Interviewer: The target is a DUF5666 domain-containing protein: MKRSFFLLSAMLALAPSALWAHPSHTLSFSGRLVGIHYQQPSIDVRVGAKTLEVRVTPNTSIQRSGVFATLASLRLGDRVEVLAARSGKMLVAQSISAH

The starting nanobody, numbered sequentially along its chain, is: QVQLVESGGGLVQAGGSLRLSCAVSGRTSSIKSVGWFRQAPGKEREFVATIEWNDDFALYADSVKGRFTISRDTAKNMVFLQMNSLKIEDTALYYCAVSLRRSDLLDVDPSIYSYWGQGTQVTVSS

This is the structural model for those sequences.
């Protein structure tokens, strides 16, 4: 009983088409860092005439000038490239690269 | 009613560049955003990039990050997709599409786009 159940689950987990598809919810954009909110935590990025709030999590990779960094290393006015997953109306940063 | 005509596709070697154009005509005053989508044989249509009609706000798929740039010239009713560092995986039929509704972070969803072009083929060879 349990072994058959595990085998069926393993077969479903090996569906390669789901691993090949790029997530339609992962987005890239670049802009200027215009806000840093340490209590959320989050950043505000100006892209064109719009400002996007991007949530930062413990899993967010942060780099500054190619070196791993923390949120505290970012400065207002930095040029940032953000890779974010969309969660409802919220953007959650996967990576932030500042210069 | 809005009409879209893509151009600029063709055969290019890997590592090369192409610039796609989308000519937009008809009732353009209601346009909110223009997107590029692509469909390779046997695959679903996938989001590439979008730009707001009256703003520099643009979003890109992860797969084209740093290689493709969307831009617009609204005085000429044109939208462009500059494609650099092309890969074999970029081979697809490329469509432009127009949304008449503001849909902030949902601009990646094909269902919000009301008008579509017929597409221009991009083929990347080794």
């Amino acid at each position: 009983m349990k072994r058959s159940f595990f085998l069926l689950s393993a077969m479903l987990a090996l569906a390669p088409s789901a691993l090949w598809a790029h997530p339609s919810h992962t987005l890239s954009f670049s802009g200027r860092l215009v806000g840093i909110h340490y209590q959320q935590p989050s950043i505000d990025v100006r892209v064109g005439a719009k400002t996007l709030e991007v949530r930062v999590t413990p899993n967010t990779s942060i780099q500054r000038s190619g070196v791993f960094a923390t949120l505290a290393s970012l400065r207002l006015g930095d040029r940032v490239e953000v890779l974010a997953a969309r969660s409802g109306k919220m953007l959650v940063a996967q990576s932030i690269s500042a210069h | 009613q809005v009409q879209l005509v893509e151009s600029g596709g063709g055969l290019v070697q890997a590592g090369g560049s192409l610039r796609l154009s989308c000519a937009v005509s008809g009732r353009t005053s209601s346009i909110k955003s223009v997107g590029w989508f692509r469909q390779a044989p046997g695959k679903e249509r996938e989001f590439v990039a979008t730009i707001e009609w009256n703003d520099d706000f643009a979003l890109y798929a992860d797969s084209v990050k740093g290689r493709f740039t969307i831009s617009r010239d609204t005085a000429k009713n044109m939208v462009f997709l500059q494609m650099n560092s092309l890969k074999i995986e970029d081979t697809a039929l490329y469509y432009c599409a127009v949304s008449l509704r503001r849909s902030d972070l949902l601009d990646v969803d094909p269902s919000i786009y009301s008008y579509w072009g017929q597409g221009t083929q991009v083929t990347v060879s080794s």

Designer: Every structure here, and every gain, loss or lack of change, is a computational estimate rather than a measurement.

Interviewer: Does p.Asp55Arg/p.Leu106Met in the nanobody favour or disfavour binding?

Designer: It disfavours predicted binding, so the starting design remains the current lead. It reverses a CDR2 charge and lengthens a CDR3 side chain, but neither design docks reliably, so contacts cannot explain the drop.

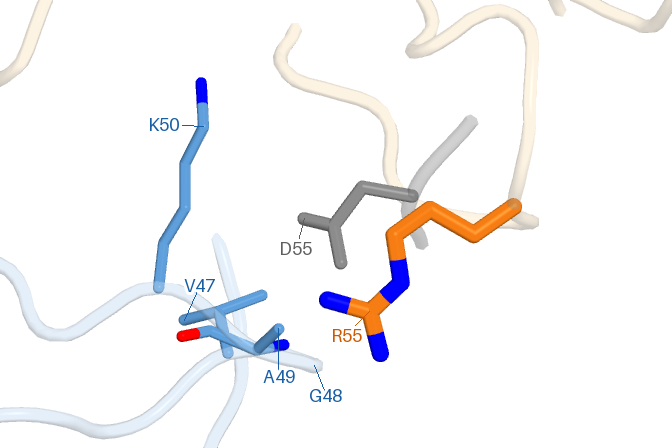
p.Asp55Arg near target Val47 to Lys50, with the old side chain gray, the new one orange and target residues blue. Each close-up shows one of several predicted models, with close polar atoms joined by dashes; the text follows the consensus of the predictions, so the two can differ.

Interviewer: Would p.Glu52Asp/p.Arg102Glu compromise the binder's hold?

Designer: Unlikely; the predicted hold tightens greatly, making this the current lead. A credible complex emerges, with Asp52 in CDR2 forming a salt bridge to target Lys50. Glu102 in CDR3 has no lasting partner. The shorter acid may position its charge better, though neither mutation is tested alone.

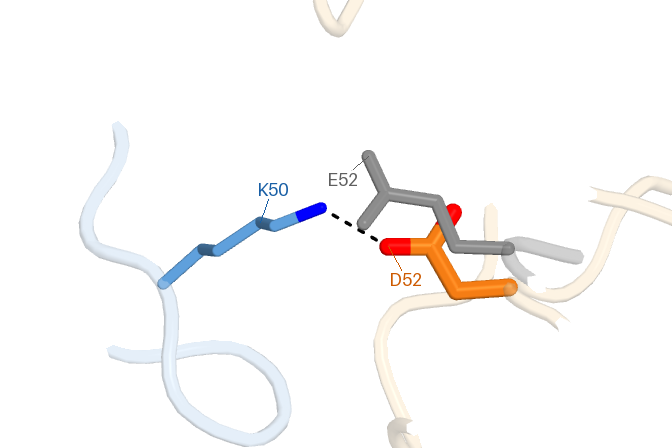
p.Glu52Asp beside target Lys50.

Interviewer: Verdict on p.Asp55Glu/p.Leu106Asp?

Designer: Highly detrimental in the prediction, with no dependable placement. In the lead, Asp55 lies against target Gly48 and Ala49, hydrogen-bonding to the latter's backbone. Binder Leu106 nestles among target Leu27, Arg86, Lys89 and Leu91, where burying a carboxylate is probably costly.

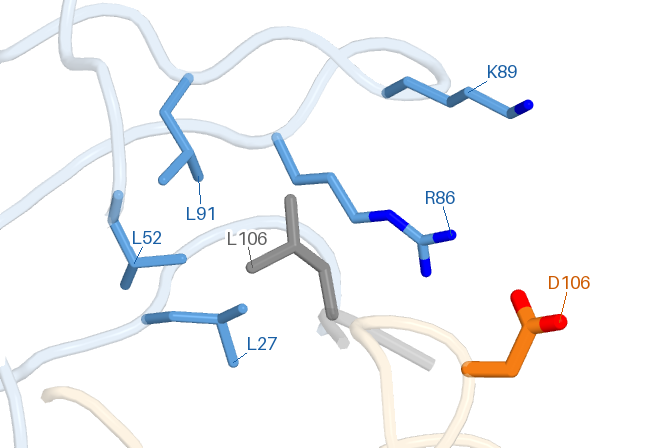
p.Leu106Asp overlaid on the earlier pose, near target Leu27, Arg86 and Leu91.

Interviewer: Is binding favoured by p.Asp55Glu/p.Leu59Asn?

Designer: It is predicted to be strongly disfavoured, and docking becomes uncertain. Glutamate keeps the charge but may overshoot the backbone of target Ala49. Leu59 in CDR2 rests on target Phe29, a ring that polar asparagine probably suits less well.

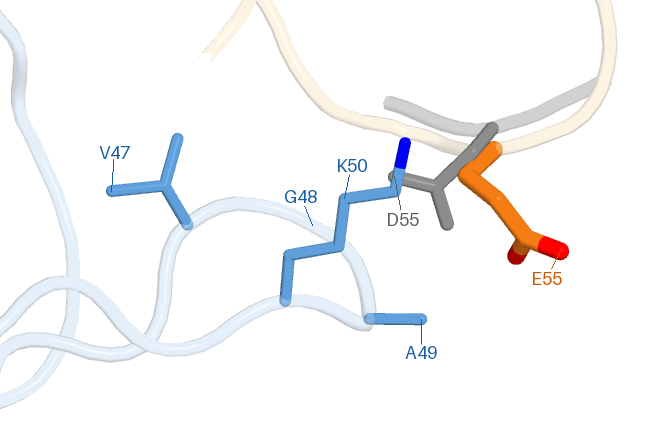
p.Asp55Glu overlaid on the earlier pose, near target Gly48 and Ala49.

Interviewer: Would p.Asp55Asn/p.Asp104Gly loosen the hold?

Designer: Yes, severely in the model, leaving no clear binding mode. Asparagine keeps roughly Asp55's size but alters its charge and hydrogen bonding. Asp104 in CDR3 only grazes target Lys89, though glycine could make the binder loop too flexible.

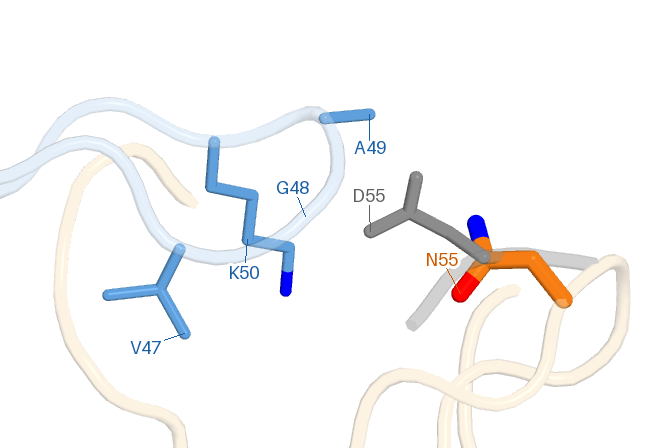
p.Asp55Asn beside target Gly48 and Ala49.

Interviewer: Your verdict on p.Leu105Pro/p.Asp109Glu?

Designer: Beneficial, as computed, and both CDR3 mutations join the current lead. Pro105 keeps leucine's contact with target Lys50. Where Asp109 had no steady partner, the longer Glu109 reaches target Pro23 and hydrogen-bonds to target His25. Binder Asp104 also gains a salt bridge to target Arg86. Proline may stiffen the loop while glutamate adds reach, but their contributions cannot be separated.

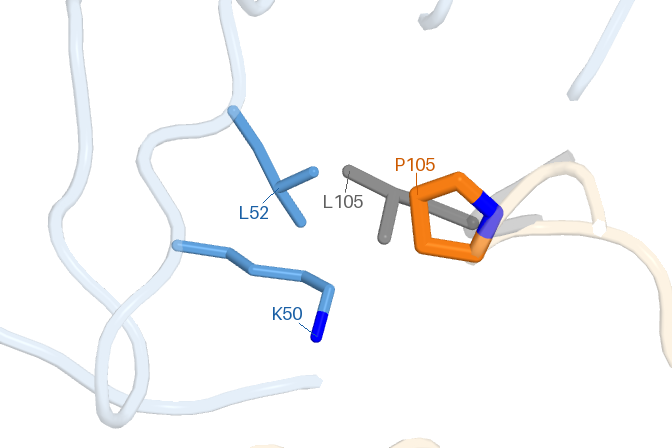
p.Leu105Pro beside target Lys50 and Leu52.

Interviewer: Does p.Asp104Leu/p.Val108Phe favour binding?

Designer: It strongly disfavours predicted binding, and no convincing complex forms. Leucine cannot replace Asp104's salt bridge to target Arg86. Val108 in CDR3 only brushes target His25 and Leu27, but that need not mean there is room for a ring.

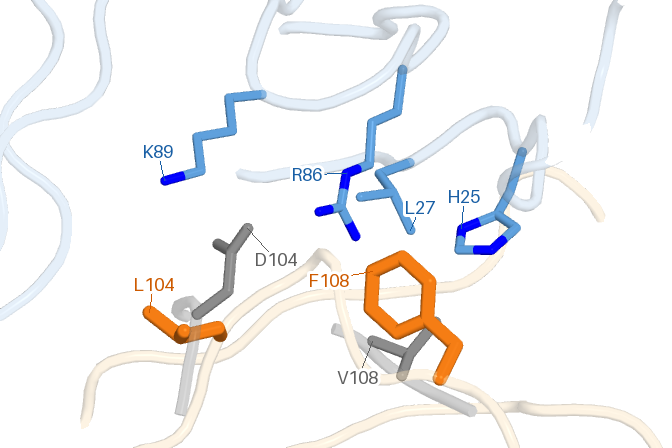
p.Asp104Leu/p.Val108Phe overlaid on the earlier pose, near target His25, Leu27 and Arg86.

Interviewer: Would p.Phe57Leu/p.Pro105Asn compromise the hold?

Designer: Yes, a large loss is predicted, with the orientation unresolved. Phe57 in CDR2 lies against target Val47, Lys50 and Leu52, a patch that leucine may cover less fully. Asparagine also removes proline's backbone constraint beside that same lysine.

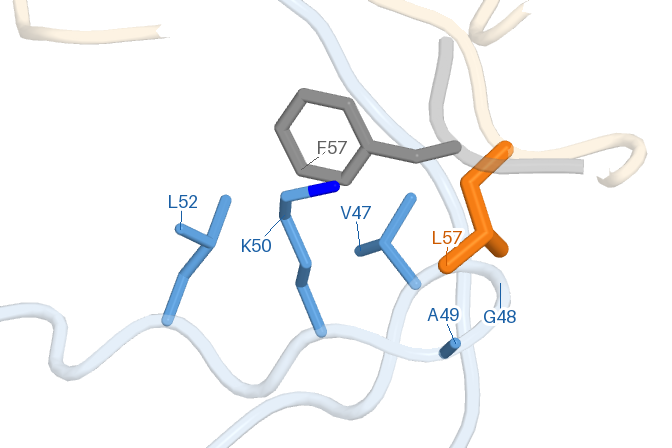
p.Phe57Leu overlaid on the earlier pose, near target Val47, Lys50 and Leu52.

Interviewer: Verdict on p.Leu59Arg/p.Leu106Ile?

Designer: Very detrimental by prediction, although the mutant still docks. Arg59 leaves target Phe29 and merely skims Leu27 and Ser28. Ile106 keeps target Leu27, Arg86 and Leu91 as neighbours, but loses Leu52 and the backbone hydrogen bond to Arg86, perhaps because it branches closer to the backbone. Binder Asp55 loses its contacts too. New packing by binder Phe57, Pro105 and Val108 does not make up the difference.

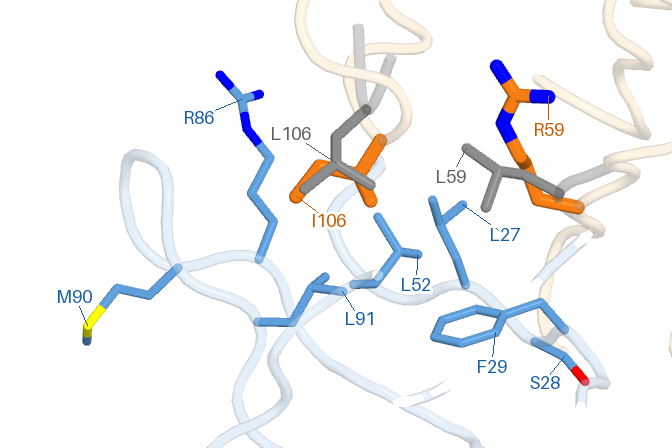
p.Leu59Arg/p.Leu106Ile among target Leu27, Phe29, Arg86 and Leu91.

Interviewer: Is binding favoured or disfavoured by p.Phe57Tyr/p.Leu106Asn?

Designer: Heavily disfavoured, says the prediction, with no trustworthy placement. Tyrosine adds a hydroxyl near a largely nonpolar patch, and asparagine puts an amide where Leu106 meets target Leu27, Leu52 and Leu91. Either group might shed water without finding a replacement partner.

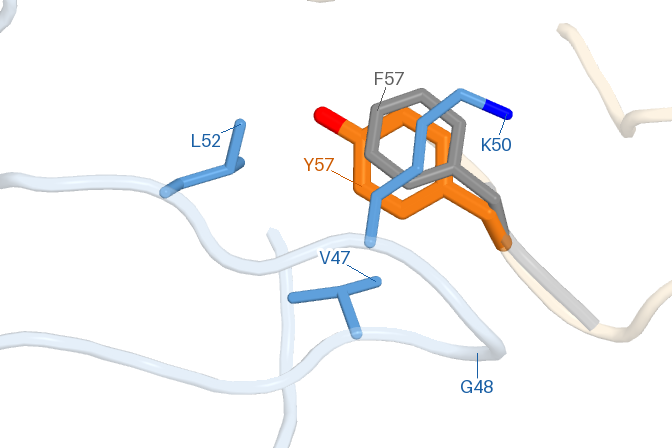
p.Phe57Tyr overlaid on the earlier pose, near target Val47, Lys50 and Leu52.

Interviewer: Would p.Asp104Gln/p.Pro105Val weaken the hold?

Designer: Yes, the modelled hold weakens sharply and the complex is poorly defined. Neutral glutamine cannot form the salt bridge with target Arg86. Valine stays nonpolar but lacks proline's ring, which may help shape CDR3.

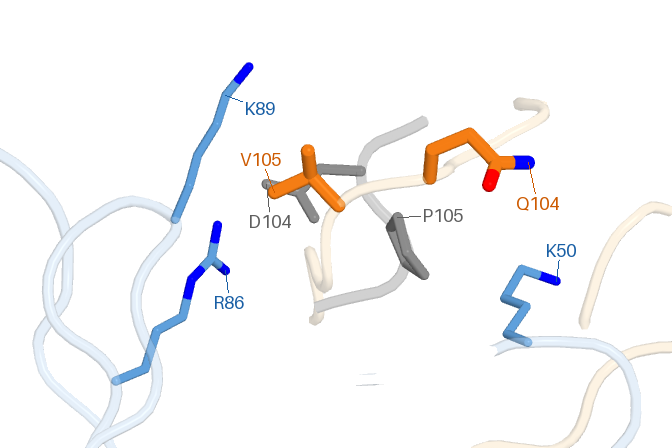
p.Asp104Gln/p.Pro105Val overlaid on the earlier pose, near target Lys50 and Arg86.

Interviewer: What is the verdict on p.Leu59Val/p.Leu106Met?

Designer: Strongly detrimental in the model, though a complex persists. The shorter Val59 meets target Leu27 instead of Phe29. Met106 touches target Leu27, Phe29 and Leu91, giving up Leu52 and Arg86. Binder Asp55 lets go of target Ala49, and binder Pro105 of target Lys50. Hydrophobicity alone seems insufficient; shape probably matters too.

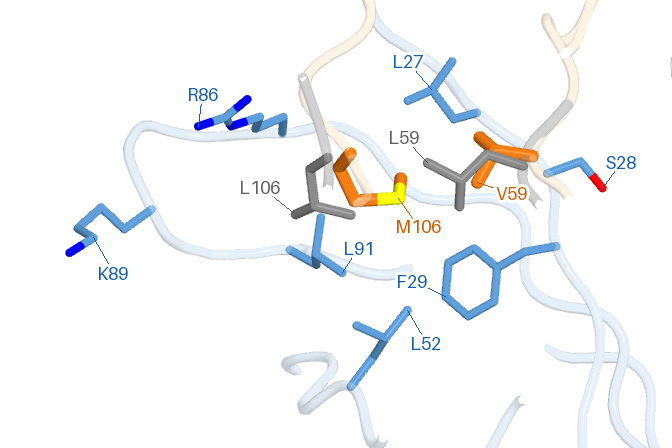
p.Leu59Val/p.Leu106Met among target Leu27, Phe29, Arg86 and Leu91.

Interviewer: Does p.Asp55Thr/p.Asp56Glu favour binding?

Designer: It greatly disfavours computed binding, and docking is unreliable. Branched, uncharged threonine may not reproduce Asp55's hydrogen bond to target Ala49. Binder Asp56 has only a glancing contact with target Gly48, which says little about lengthening it.

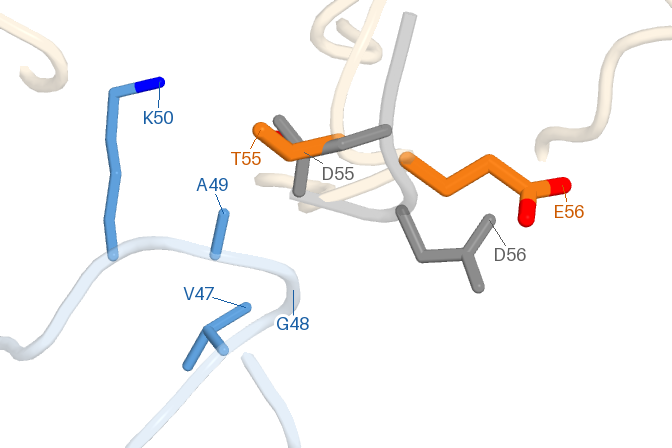
p.Asp55Thr/p.Asp56Glu overlaid on the earlier pose, near target Gly48 and Ala49.

Interviewer: Would p.Asp52Leu/p.Phe57Glu compromise the grip?

Designer: Yes, it is expected to suffer badly, and no settled arrangement appears. Leucine removes the salt bridge to target Lys50. Glutamate could in principle pair with that lysine, but probably makes a poor substitute for a ring against target Val47 and Leu52.

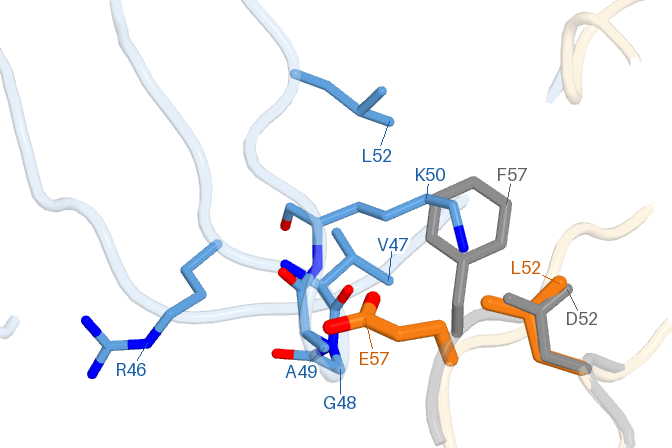
p.Asp52Leu/p.Phe57Glu overlaid on the earlier pose, near target Val47, Lys50 and Leu52.

Interviewer: Verdict on p.Phe57Trp/p.Leu106Tyr?

Designer: Severely detrimental, as predicted, without a credible docking. Phe57 and Leu106 both lean on target Leu52, so enlarging them together may crowd that part of the interface.

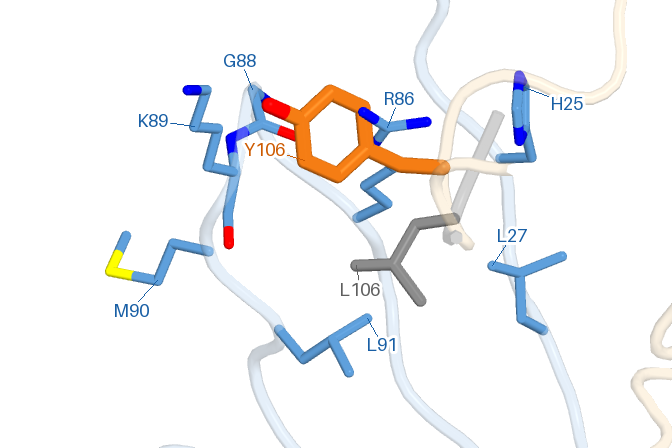
p.Leu106Tyr overlaid on the earlier pose, near target Leu27, Arg86 and Leu91.

Interviewer: Does p.Asp107Met/p.Glu109Asp favour or disfavour binding?

Designer: It strongly disfavours modelled binding, and the placement becomes doubtful. Shortening Glu109 may cost its reach to target Pro23 and His25. Yet an earlier lead docks with Asp109, and Asp107 in CDR3 scarcely meets target Arg86, so the contacts do not explain so large a loss.

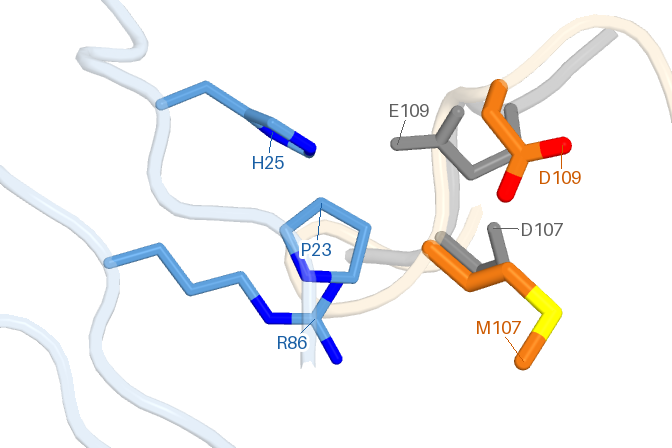
p.Asp107Met/p.Glu109Asp overlaid on the earlier pose, near target Pro23, His25 and Arg86.

Interviewer: Would p.Asp56Trp/p.Phe57Tyr compromise the hold?

Designer: Yes, greatly in the prediction, which finds no reliable fit. Tryptophan adds bulk and removes a charge near target Gly48, while tyrosine again brings a hydroxyl toward target Val47 and Leu52. Both Tyr57 mutants carry another mutation, so tyrosine's own cost is uncertain.

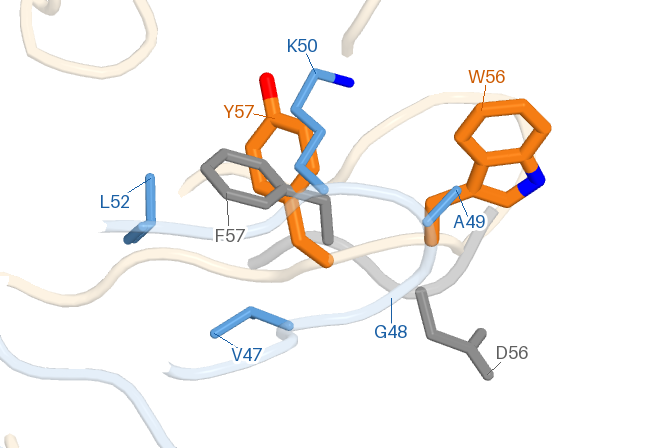
p.Asp56Trp/p.Phe57Tyr overlaid on the earlier pose, near target Val47, Gly48 and Leu52.

Interviewer: Which design comes out best overall?

Designer: The one carrying p.Glu52Asp/p.Arg102Glu/p.Leu105Pro/p.Asp109Glu, predicted to be far better than the start, with a confidently modelled interface: QVQLVESGGGLVQAGGSLRLSCAVSGRTSSIKSVGWFRQAPGKEREFVATIDWNDDFALYADSVKGRFTISRDTAKNMVFLQMNSLKIEDTALYYCAVSLRESDPLDVEPSIYSYWGQGTQVTVSS

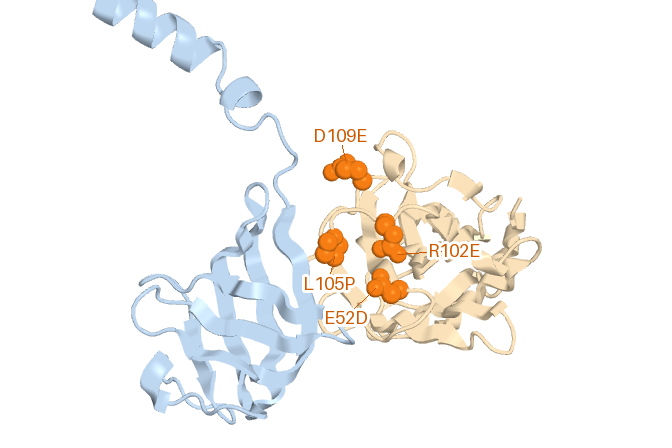
The final complex, with the target pale blue, the binder pale orange and side chains that differ from the start as orange spheres.

Interviewer: What does this target want from a binder?

Designer: The predictions favour closely fitted nonpolar side chains against the target's strands: binder Phe57 on target Val47 and Leu52, Leu59 on target Phe29, and Leu106 among target Leu27, Leu52 and Leu91.

Around these, they favour acids of suitable length: binder Asp52 for target Lys50, Asp104 for target Arg86, Asp55 for the backbone of target Ala49, and Glu109 for target His25. Rigid Pro105 sits against target Lys50.

The unchanged framework contributes too. Its Tyr60 and Asp62 make backbone-to-backbone hydrogen bonds with target Ser28 and Thr26, respectively, while its Phe47 and Lys65 add packing.

The predictions argue against making the nonpolar positions polar, bulkier or differently shaped, and against neutralising or resizing those acids. Because the mutations come in pairs, each single-position preference remains an inference.